# Fitting a nanobody to a Chlorovirus sulfhydryl oxidase

A lysine on a helix of the Chlorovirus sulfhydryl oxidase, our target, sits where the starting nanobody's binding loops (CDRs) converge. Further along, that helix displays a leucine and an isoleucine before giving way to a loop.

Target sequence: MNSNKAPNFDPKIWGASMWLIFHMVALRFPVNPTISDKKRFETYYKSLPYVIPCDGCCIGFTKILEMTKFGAKDLKNRDALFSWTVKAHSLVNIKTGKEPRNEPEYWKKQYLSLANK

Starting nanobody: EVQLVESGGGLVQPGRSLTLSCAASGSDFDEYIDGWYRQAPGKQRELVAAILFGASGTADSVKGRFTISRDNAKNSIYLQMNSLRPEDTALYYCARYDVQRLTKKYWGQGTQVTVSS

Folding the sequences together gives this model.
Amino acid sequence: MNSNKAPNFDPKIWGASMWLIFHMVALRFPVNPTISDKKRFETYYKSLPYVIPCDGCCIGFTKILEMTKFGAKDLKNRDALFSWTVKAHSLVNIKTGKEPRNEPEYWKKQYLSLANK
Amino acid sequence: EVQLVESGGGLVQPGRSLTLSCAASGSDFDEYIDGWYRQAPGKQRELVAAILFGASGTADSVKGRFTISRDNAKNSIYLQMNSLRPEDTALYYCARYDVQRLTKKYWGQGTQVTVSS
């Protein structure tokens, strides 16, 4: 019997990698974005509640988007979008009883140090 | 500059409840993380609970017993401590920092909680 229900995968397997991608995607957002850039990147993050490989995590990310009022203010430039991804990550840490690590400049340096020349 | 003043500590018997308060002043941050930390003699300071945008979480050691809340109108942060145990004995600090800009936390001077027969 085939089921339309998608499998759930344990966030311990993929969560750290997924956050890494979310942060790096934000660092690829242009410093001076066009309207097209803003729409493309907005669509990426707003689609996540439909594709995260865990039903509970999808619900959780929907709440993050709502609580942070993710929108135009977060897409005005690269620093704004990157700072939003750090804020979103900190919310997940708070909800799971972990130290909130809202240190955008520190994390920006860490991720940029991984960039190819 | 942020100033934080804790109150409500004292000596209580095991199994009793206590409410800690933290009055904040001098902050003009739009978004901030508030937290309660504790430090027992000879131990490192540890996160007890944190709150951002009304989303809150507690450390595993106090889950189900402690609740953090915030009153934005009074600029006050609370920690409700129920079913207190001798191992909850510690100096309790509140902390605040700006979500967007600061990596530095502002600390109060702490209030002592002692749980003893």

All structures and binding changes here are computed predictions, not observations. Numbering is sequential along each chain and follows no antibody scheme. Each candidate is made from, and compared with, the best design so far, called the template.

## Around target Lys87 and Ile94

In the binder's CDR1, Glu31 forms a salt bridge with target Lys87. Does E31Y push predicted affinity up or down?

Result: Down. Tyr31 finds no lasting contact, and losing the charge pair probably explains the drop.

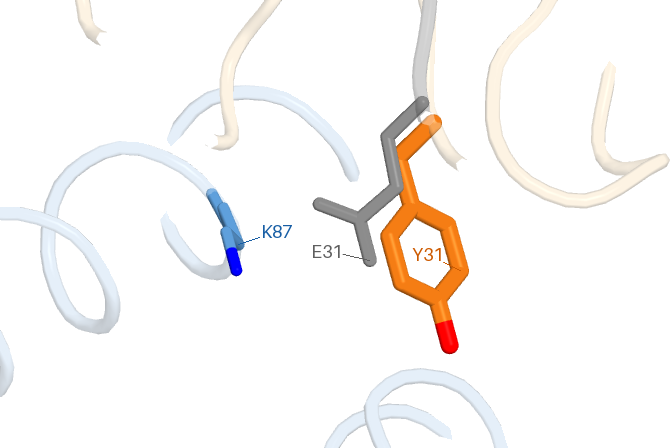
E31Y beside target Lys87, with the old side chain in gray, the new one in orange and the target in blue. Each close-up shows one of several predicted models, with close polar atoms joined by dashes; a bond that most other predictions lack is treated as absent in the text.

Binder Ile33, also in CDR1, rests against target Ile94 and Pro100. Should we expect I33F to bind worse than the template?

Result: Yes, far worse in the prediction, which yields no reliable bound arrangement. A rigid ring may be too large for this spot.

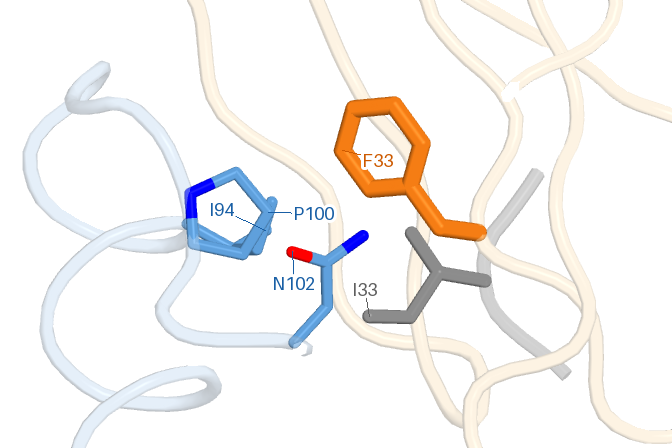
I33F with target Ile94, Pro100 and Asn102.

In CDR2, binder Gly57 grazes target Ile94 and Gly97. Is G57E predicted to be at least as good as the template?

Result: No, it falls far short, and its placement on the target is uncertain. There may be little room for a side chain here.

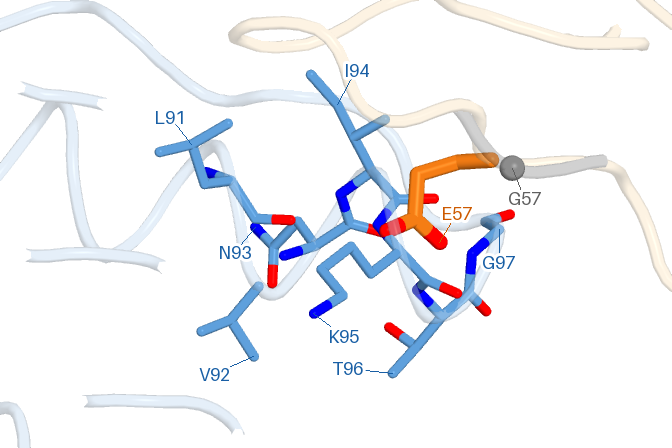
G57E overlaid on the template's pose, near target Ile94, Lys95 and Gly97.

E31Q, F53Y and G57M together alter the binder's salt-bridging glutamate, that same glycine, and CDR2's Phe53, which lies against target Thr68, Lys87 and Leu91. Do they sacrifice modelled binding strength?

Result: Yes, a great deal, and no trustworthy complex emerges. Positions 31 and 57 have each been sensitive alone, but the blame here cannot be divided.

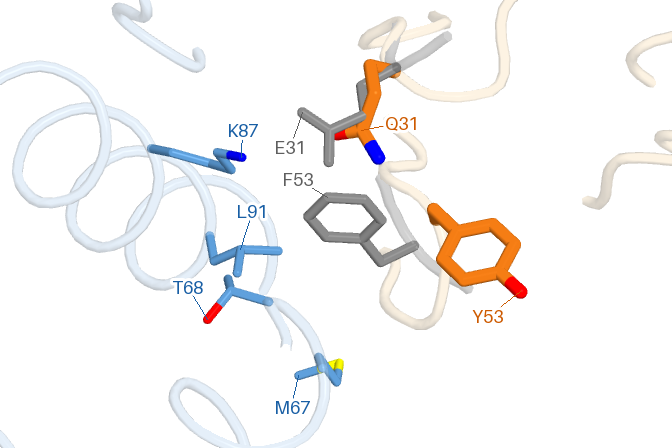
F53Y and E31Q overlaid on the template's pose, with target Met67, Thr68, Lys87 and Leu91.

F53W enlarges that CDR2 ring. It comes with V99W and L102V in CDR3, where binder Val99 touches target Lys87 and binder Leu102 brushes target Asn102. Any predicted binding benefit?

Result: None, the set is a liability. Binder Trp99 still meets target Lys87, binder Val102 reaches target Glu103, and binder Tyr97 gains a hydrogen bond to target Glu99. Trp53, however, has no stable contact, which may outweigh those gains.

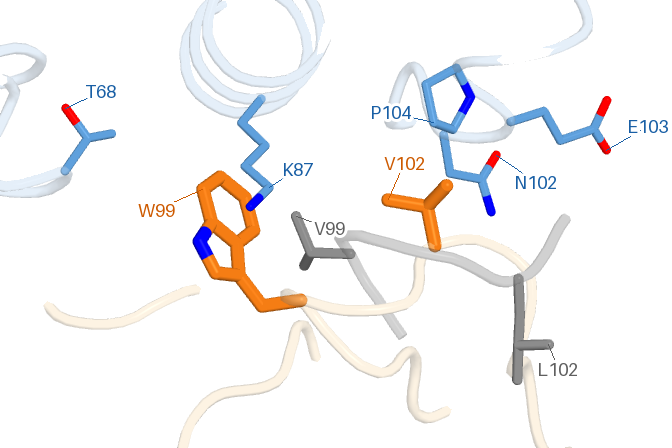
V99W and L102V with target Lys87, Asn102, Glu103 and Pro104.

## CDR2 and the hydrophobic helix face

Binder Leu52 spans target Leu91 and Ile94. Would you say L52Y raises or lowers computed affinity?

Result: It lowers it sharply. Tyr52 keeps only Leu91, and binder Phe53 and Val99 both lose target Lys87. The longer side chain seems to disturb the seating of other residues too.

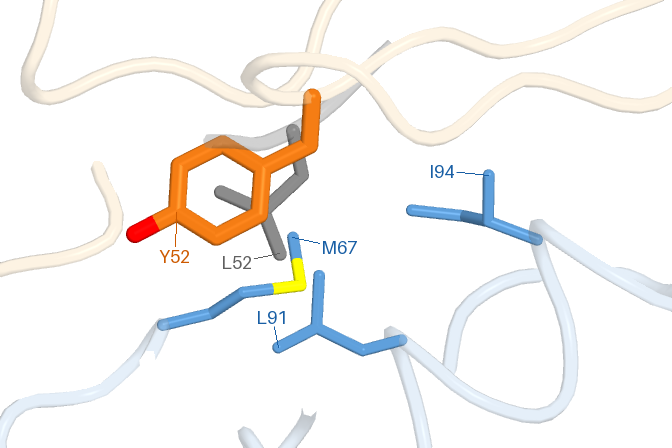
L52Y with target Met67, Leu91 and Ile94.

In CDR2, binder Ala50 touches target Ile94, and binder Ala55 meets target Met67 and Lys95. Should A50Y and A55E, together with L102T beside target Asn102, be expected to bind worse than the template?

Result: Yes, much worse, with no dependable placement predicted. Bulk at 50 or charge at 55 could be responsible, but no mutation is isolated.

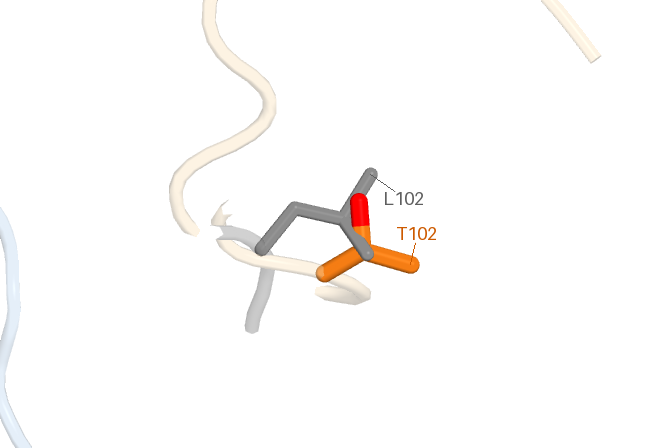
L102T overlaid on the template's pose, with no target residue near enough to draw.

L52I keeps the size of the side chain over target Leu91 and Ile94, but moves its branch closer to the backbone. Does this candidate at least match the template?

Result: No, its predicted binding falls far short, and its pose is doubtful. Taken with the tyrosine, this suggests that leucine's particular shape matters.

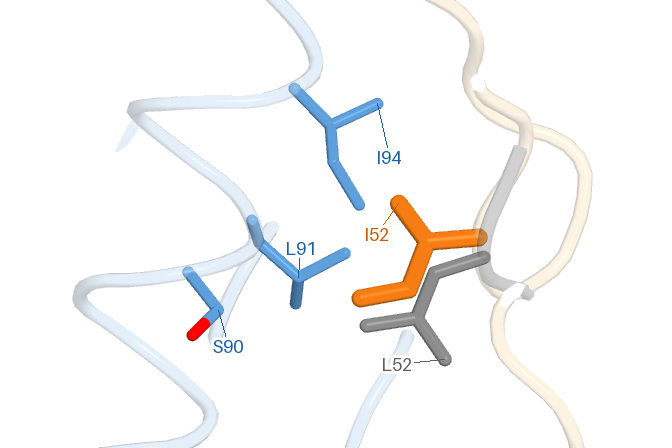
L52I overlaid on the template's pose, with target Ser90, Leu91 and Ile94.

F53V shortens the side chain over target Thr68, Lys87 and Leu91. With it come A59E, at a CDR2 alanine skimming target Gly97, and T103Y, at a CDR3 threonine with no regular partner. Do they cost modelled binding strength?

Result: Yes, heavily. Without a credible bound structure, the contacts cannot tell us why.

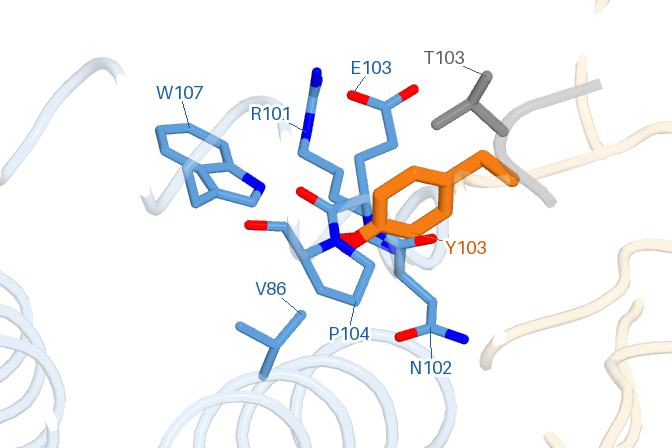
T103Y overlaid on the template's pose, near target Val86, Asn102, Pro104 and Trp107.

A55V adds two methyl groups to the alanine against target Met67 and Lys95. Any binding benefit?

Result: Yes, a predicted benefit, and A55V enters the template. Val55 keeps both partners and reaches target Leu91, plausibly filling spare hydrophobic space. Target Asn102 also gains a hydrogen bond from binder Tyr37 and contact with binder Lys105.

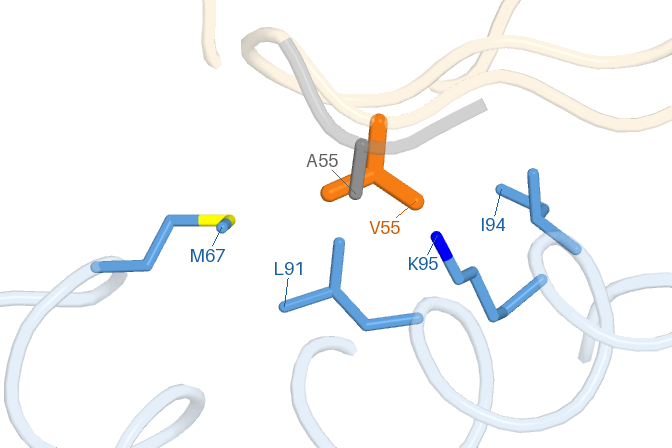
A55V with target Met67, Leu91, Ile94 and Lys95.

Binder Ala50 now sits against target Ile94 and Pro100. Does A50I move predicted affinity up or down?

Result: Far down. Ile50 adds target Gly97, but the binder shifts, and its Tyr37, Leu47 and Tyr97 lose target Asn102, Pro100 and Pro104, respectively. The larger side chain probably acts as a wedge.

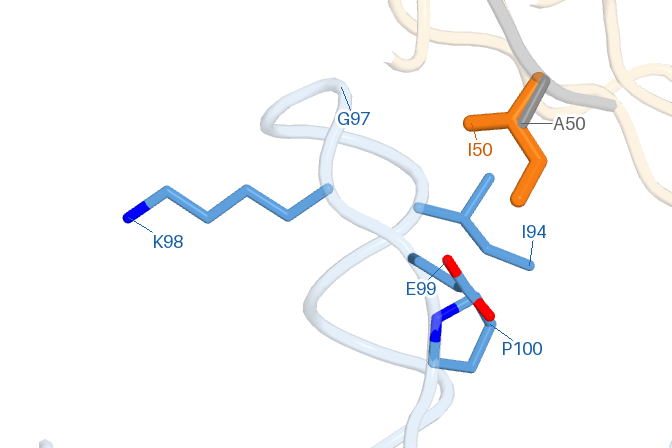
A50I with the template overlaid on the new pose, near target Ile94, Gly97 and Pro100.

Binder Phe53 now covers target Met67, Lys87 and Leu91. In CDR3, Tyr97 touches target Pro104, while Val99 meets target Val86 and Lys87 and has a backbone hydrogen bond with target Ser83. Should a candidate with F53L, Y97S and V99T bind worse?

Result: No, it is predicted to bind better, and all three mutations carry forward. Leu53 lies on target Thr68 and Leu91, Ser97 only grazes target Asn102, and Thr99 retains target Lys87. These sparser contacts do not explain the gain, and no single mutation can claim it.

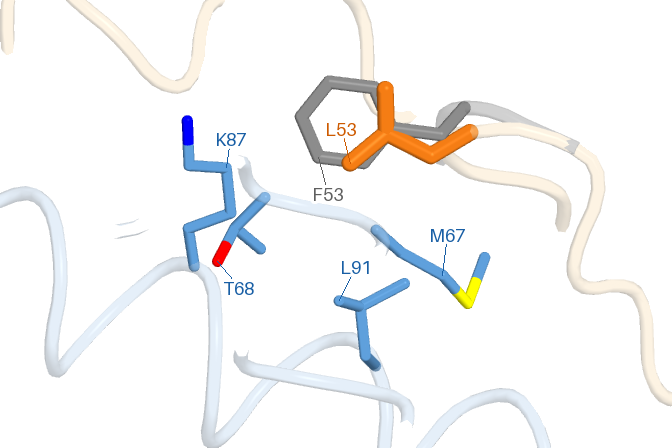
F53L with target Met67, Thr68, Lys87 and Leu91.

V55I lengthens the side chain between target Met67, Leu91 and Lys95. Does it clear the bar set by the template?

Result: No, it falls short in the prediction. The partners are unchanged and offer no explanation, though valine may already fill the space.

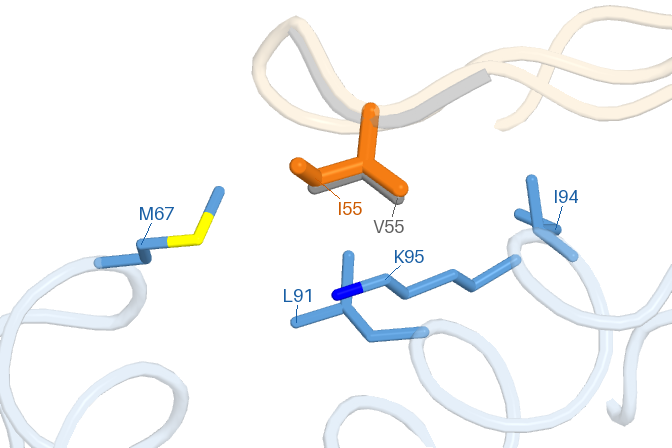
V55I with target Met67, Leu91, Ile94 and Lys95.

## CDR3 and the surface around target Asn102

Binder Gln100 in CDR3 makes faint contact with target Ser83. Does Q100E sacrifice binding strength?

Result: No, computed strength is about the same, and the template stays as it is. Glu100 forms a salt bridge with target Lys87, perhaps only repaying the cost of taking the charges from water.

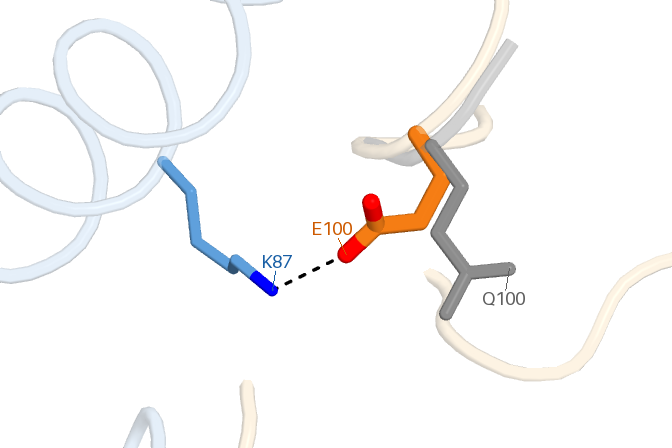
Q100E beside target Lys87.

Binder Lys105 forms a salt bridge with target Glu99 and touches target Asn102. Any predicted benefit from K105Q?

Result: No benefit, no harm, so the lysine stays. Gln105 keeps only the Asn102 contact, suggesting that this salt bridge contributes little.

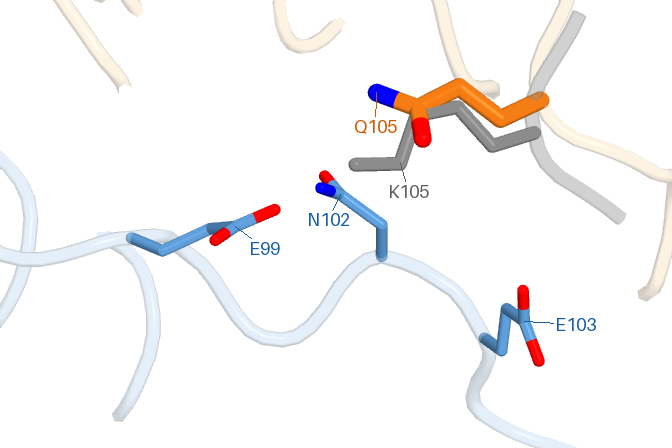
K105Q with target Glu99, Asn102 and Glu103.

Binder Asp98 in CDR3 has no consistent contact with the target. Which way does D98S push expected affinity?

Result: Up, and D98S joins the template. Binder Ser98 and Arg101 gain backbone hydrogen bonds with target Asn102, while binder Leu102 settles onto target Val86 and Asn102. Removing the aspartate may let the loop lie closer.

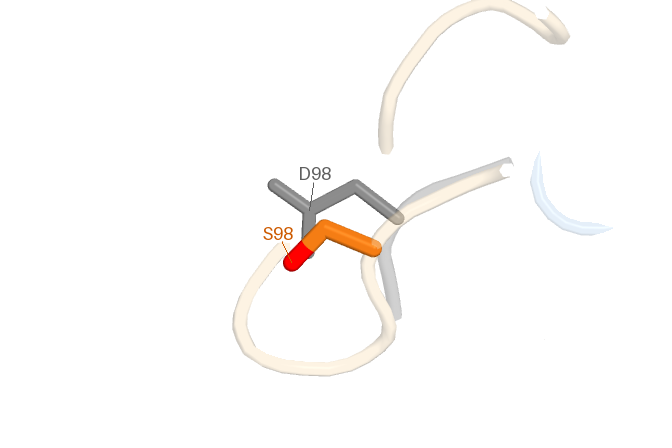
D98S, with no target residue near enough to draw.

Binder Leu102 now nestles among target Phe82, Val86, Asn102, Pro104 and Trp107, with binder Thr99 on target Lys87 and binder Gln100 near target Ser83. Should T99E, Q100L and L102Y together bind worse than the template?

Result: Yes, far worse as modelled. Glu99 still touches target Lys87, Leu100 finds no lasting partner, and Tyr102 meets target Glu105 instead. Binder Ser97 gains a hydrogen bond to target Asn102, but binder Leu47, Ala50 and Leu53 lose contacts. Leaving the largely hydrophobic patch is a plausible cause, though L102Y is not tested alone.

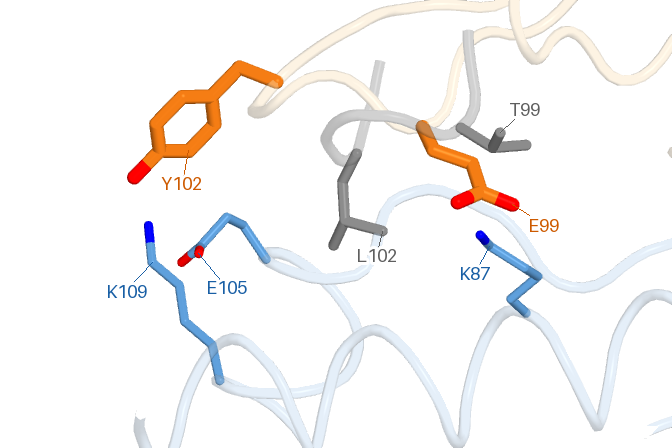
L102Y and T99E with the template overlaid on the new pose, near target Lys87, Glu105 and Lys109.

Back in CDR2, A50V is a smaller addition than isoleucine to the alanine on target Ile94 and Pro100. Is this candidate at least as good as the template?

Result: No, it is predicted to fall far short. Val50 keeps both partners, and binder Ile33, Val55 and Leu102 gain contacts. However, binder Leu47 loses target Lys98, and binder Ser98 and Arg101 lose their hydrogen bonds with target Asn102. Even modest bulk here seems to unsettle the interface.

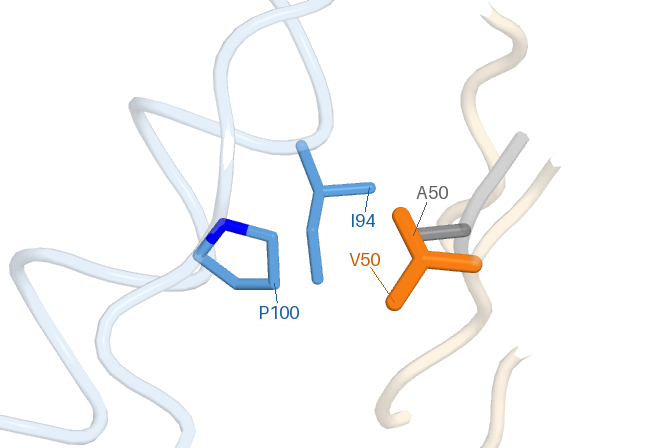
A50V with target Ile94 and Pro100.

## The whole interface

The best design carries F53L, A55V, Y97S, D98S and V99T. It is predicted to bind far better than the start, with a confidently modelled interface.

Final nanobody: EVQLVESGGGLVQPGRSLTLSCAASGSDFDEYIDGWYRQAPGKQRELVAAILLGVSGTADSVKGRFTISRDNAKNSIYLQMNSLRPEDTALYYCARSSTQRLTKKYWGQGTQVTVSS

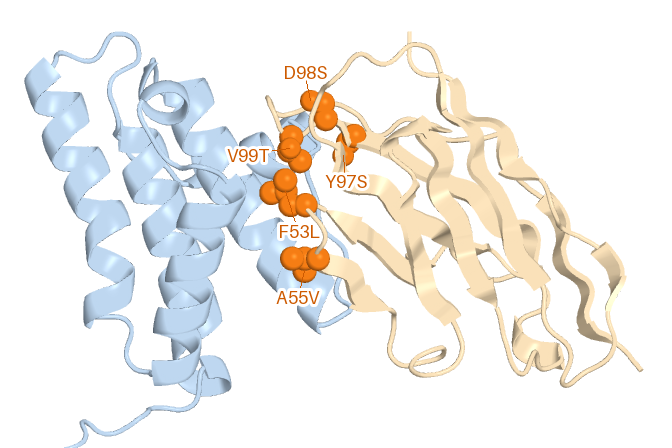
The final complex, with the target pale blue, the binder pale orange and the mutated side chains as orange spheres.

The predictions favor closely fitted aliphatic side chains over target Met67, Leu91, Ile94 and Pro100: binder Ile33, Ala50, Leu52 and Val55, plus Leu53, whose separate contribution is unknown. They favor binder Glu31 opposite target Lys87, whereas salt bridges from binder positions 100 and 105 make little difference. In CDR3 they favor Ser98, with backbone hydrogen bonds to target Asn102 and binder Leu102 against target Phe82, Val86, Pro104 and Trp107.

On the binder, they argue against enlarging Ala50, replacing Gly57 with a long side chain, putting rings at 33 or 52, and using isoleucine at 52 or 55.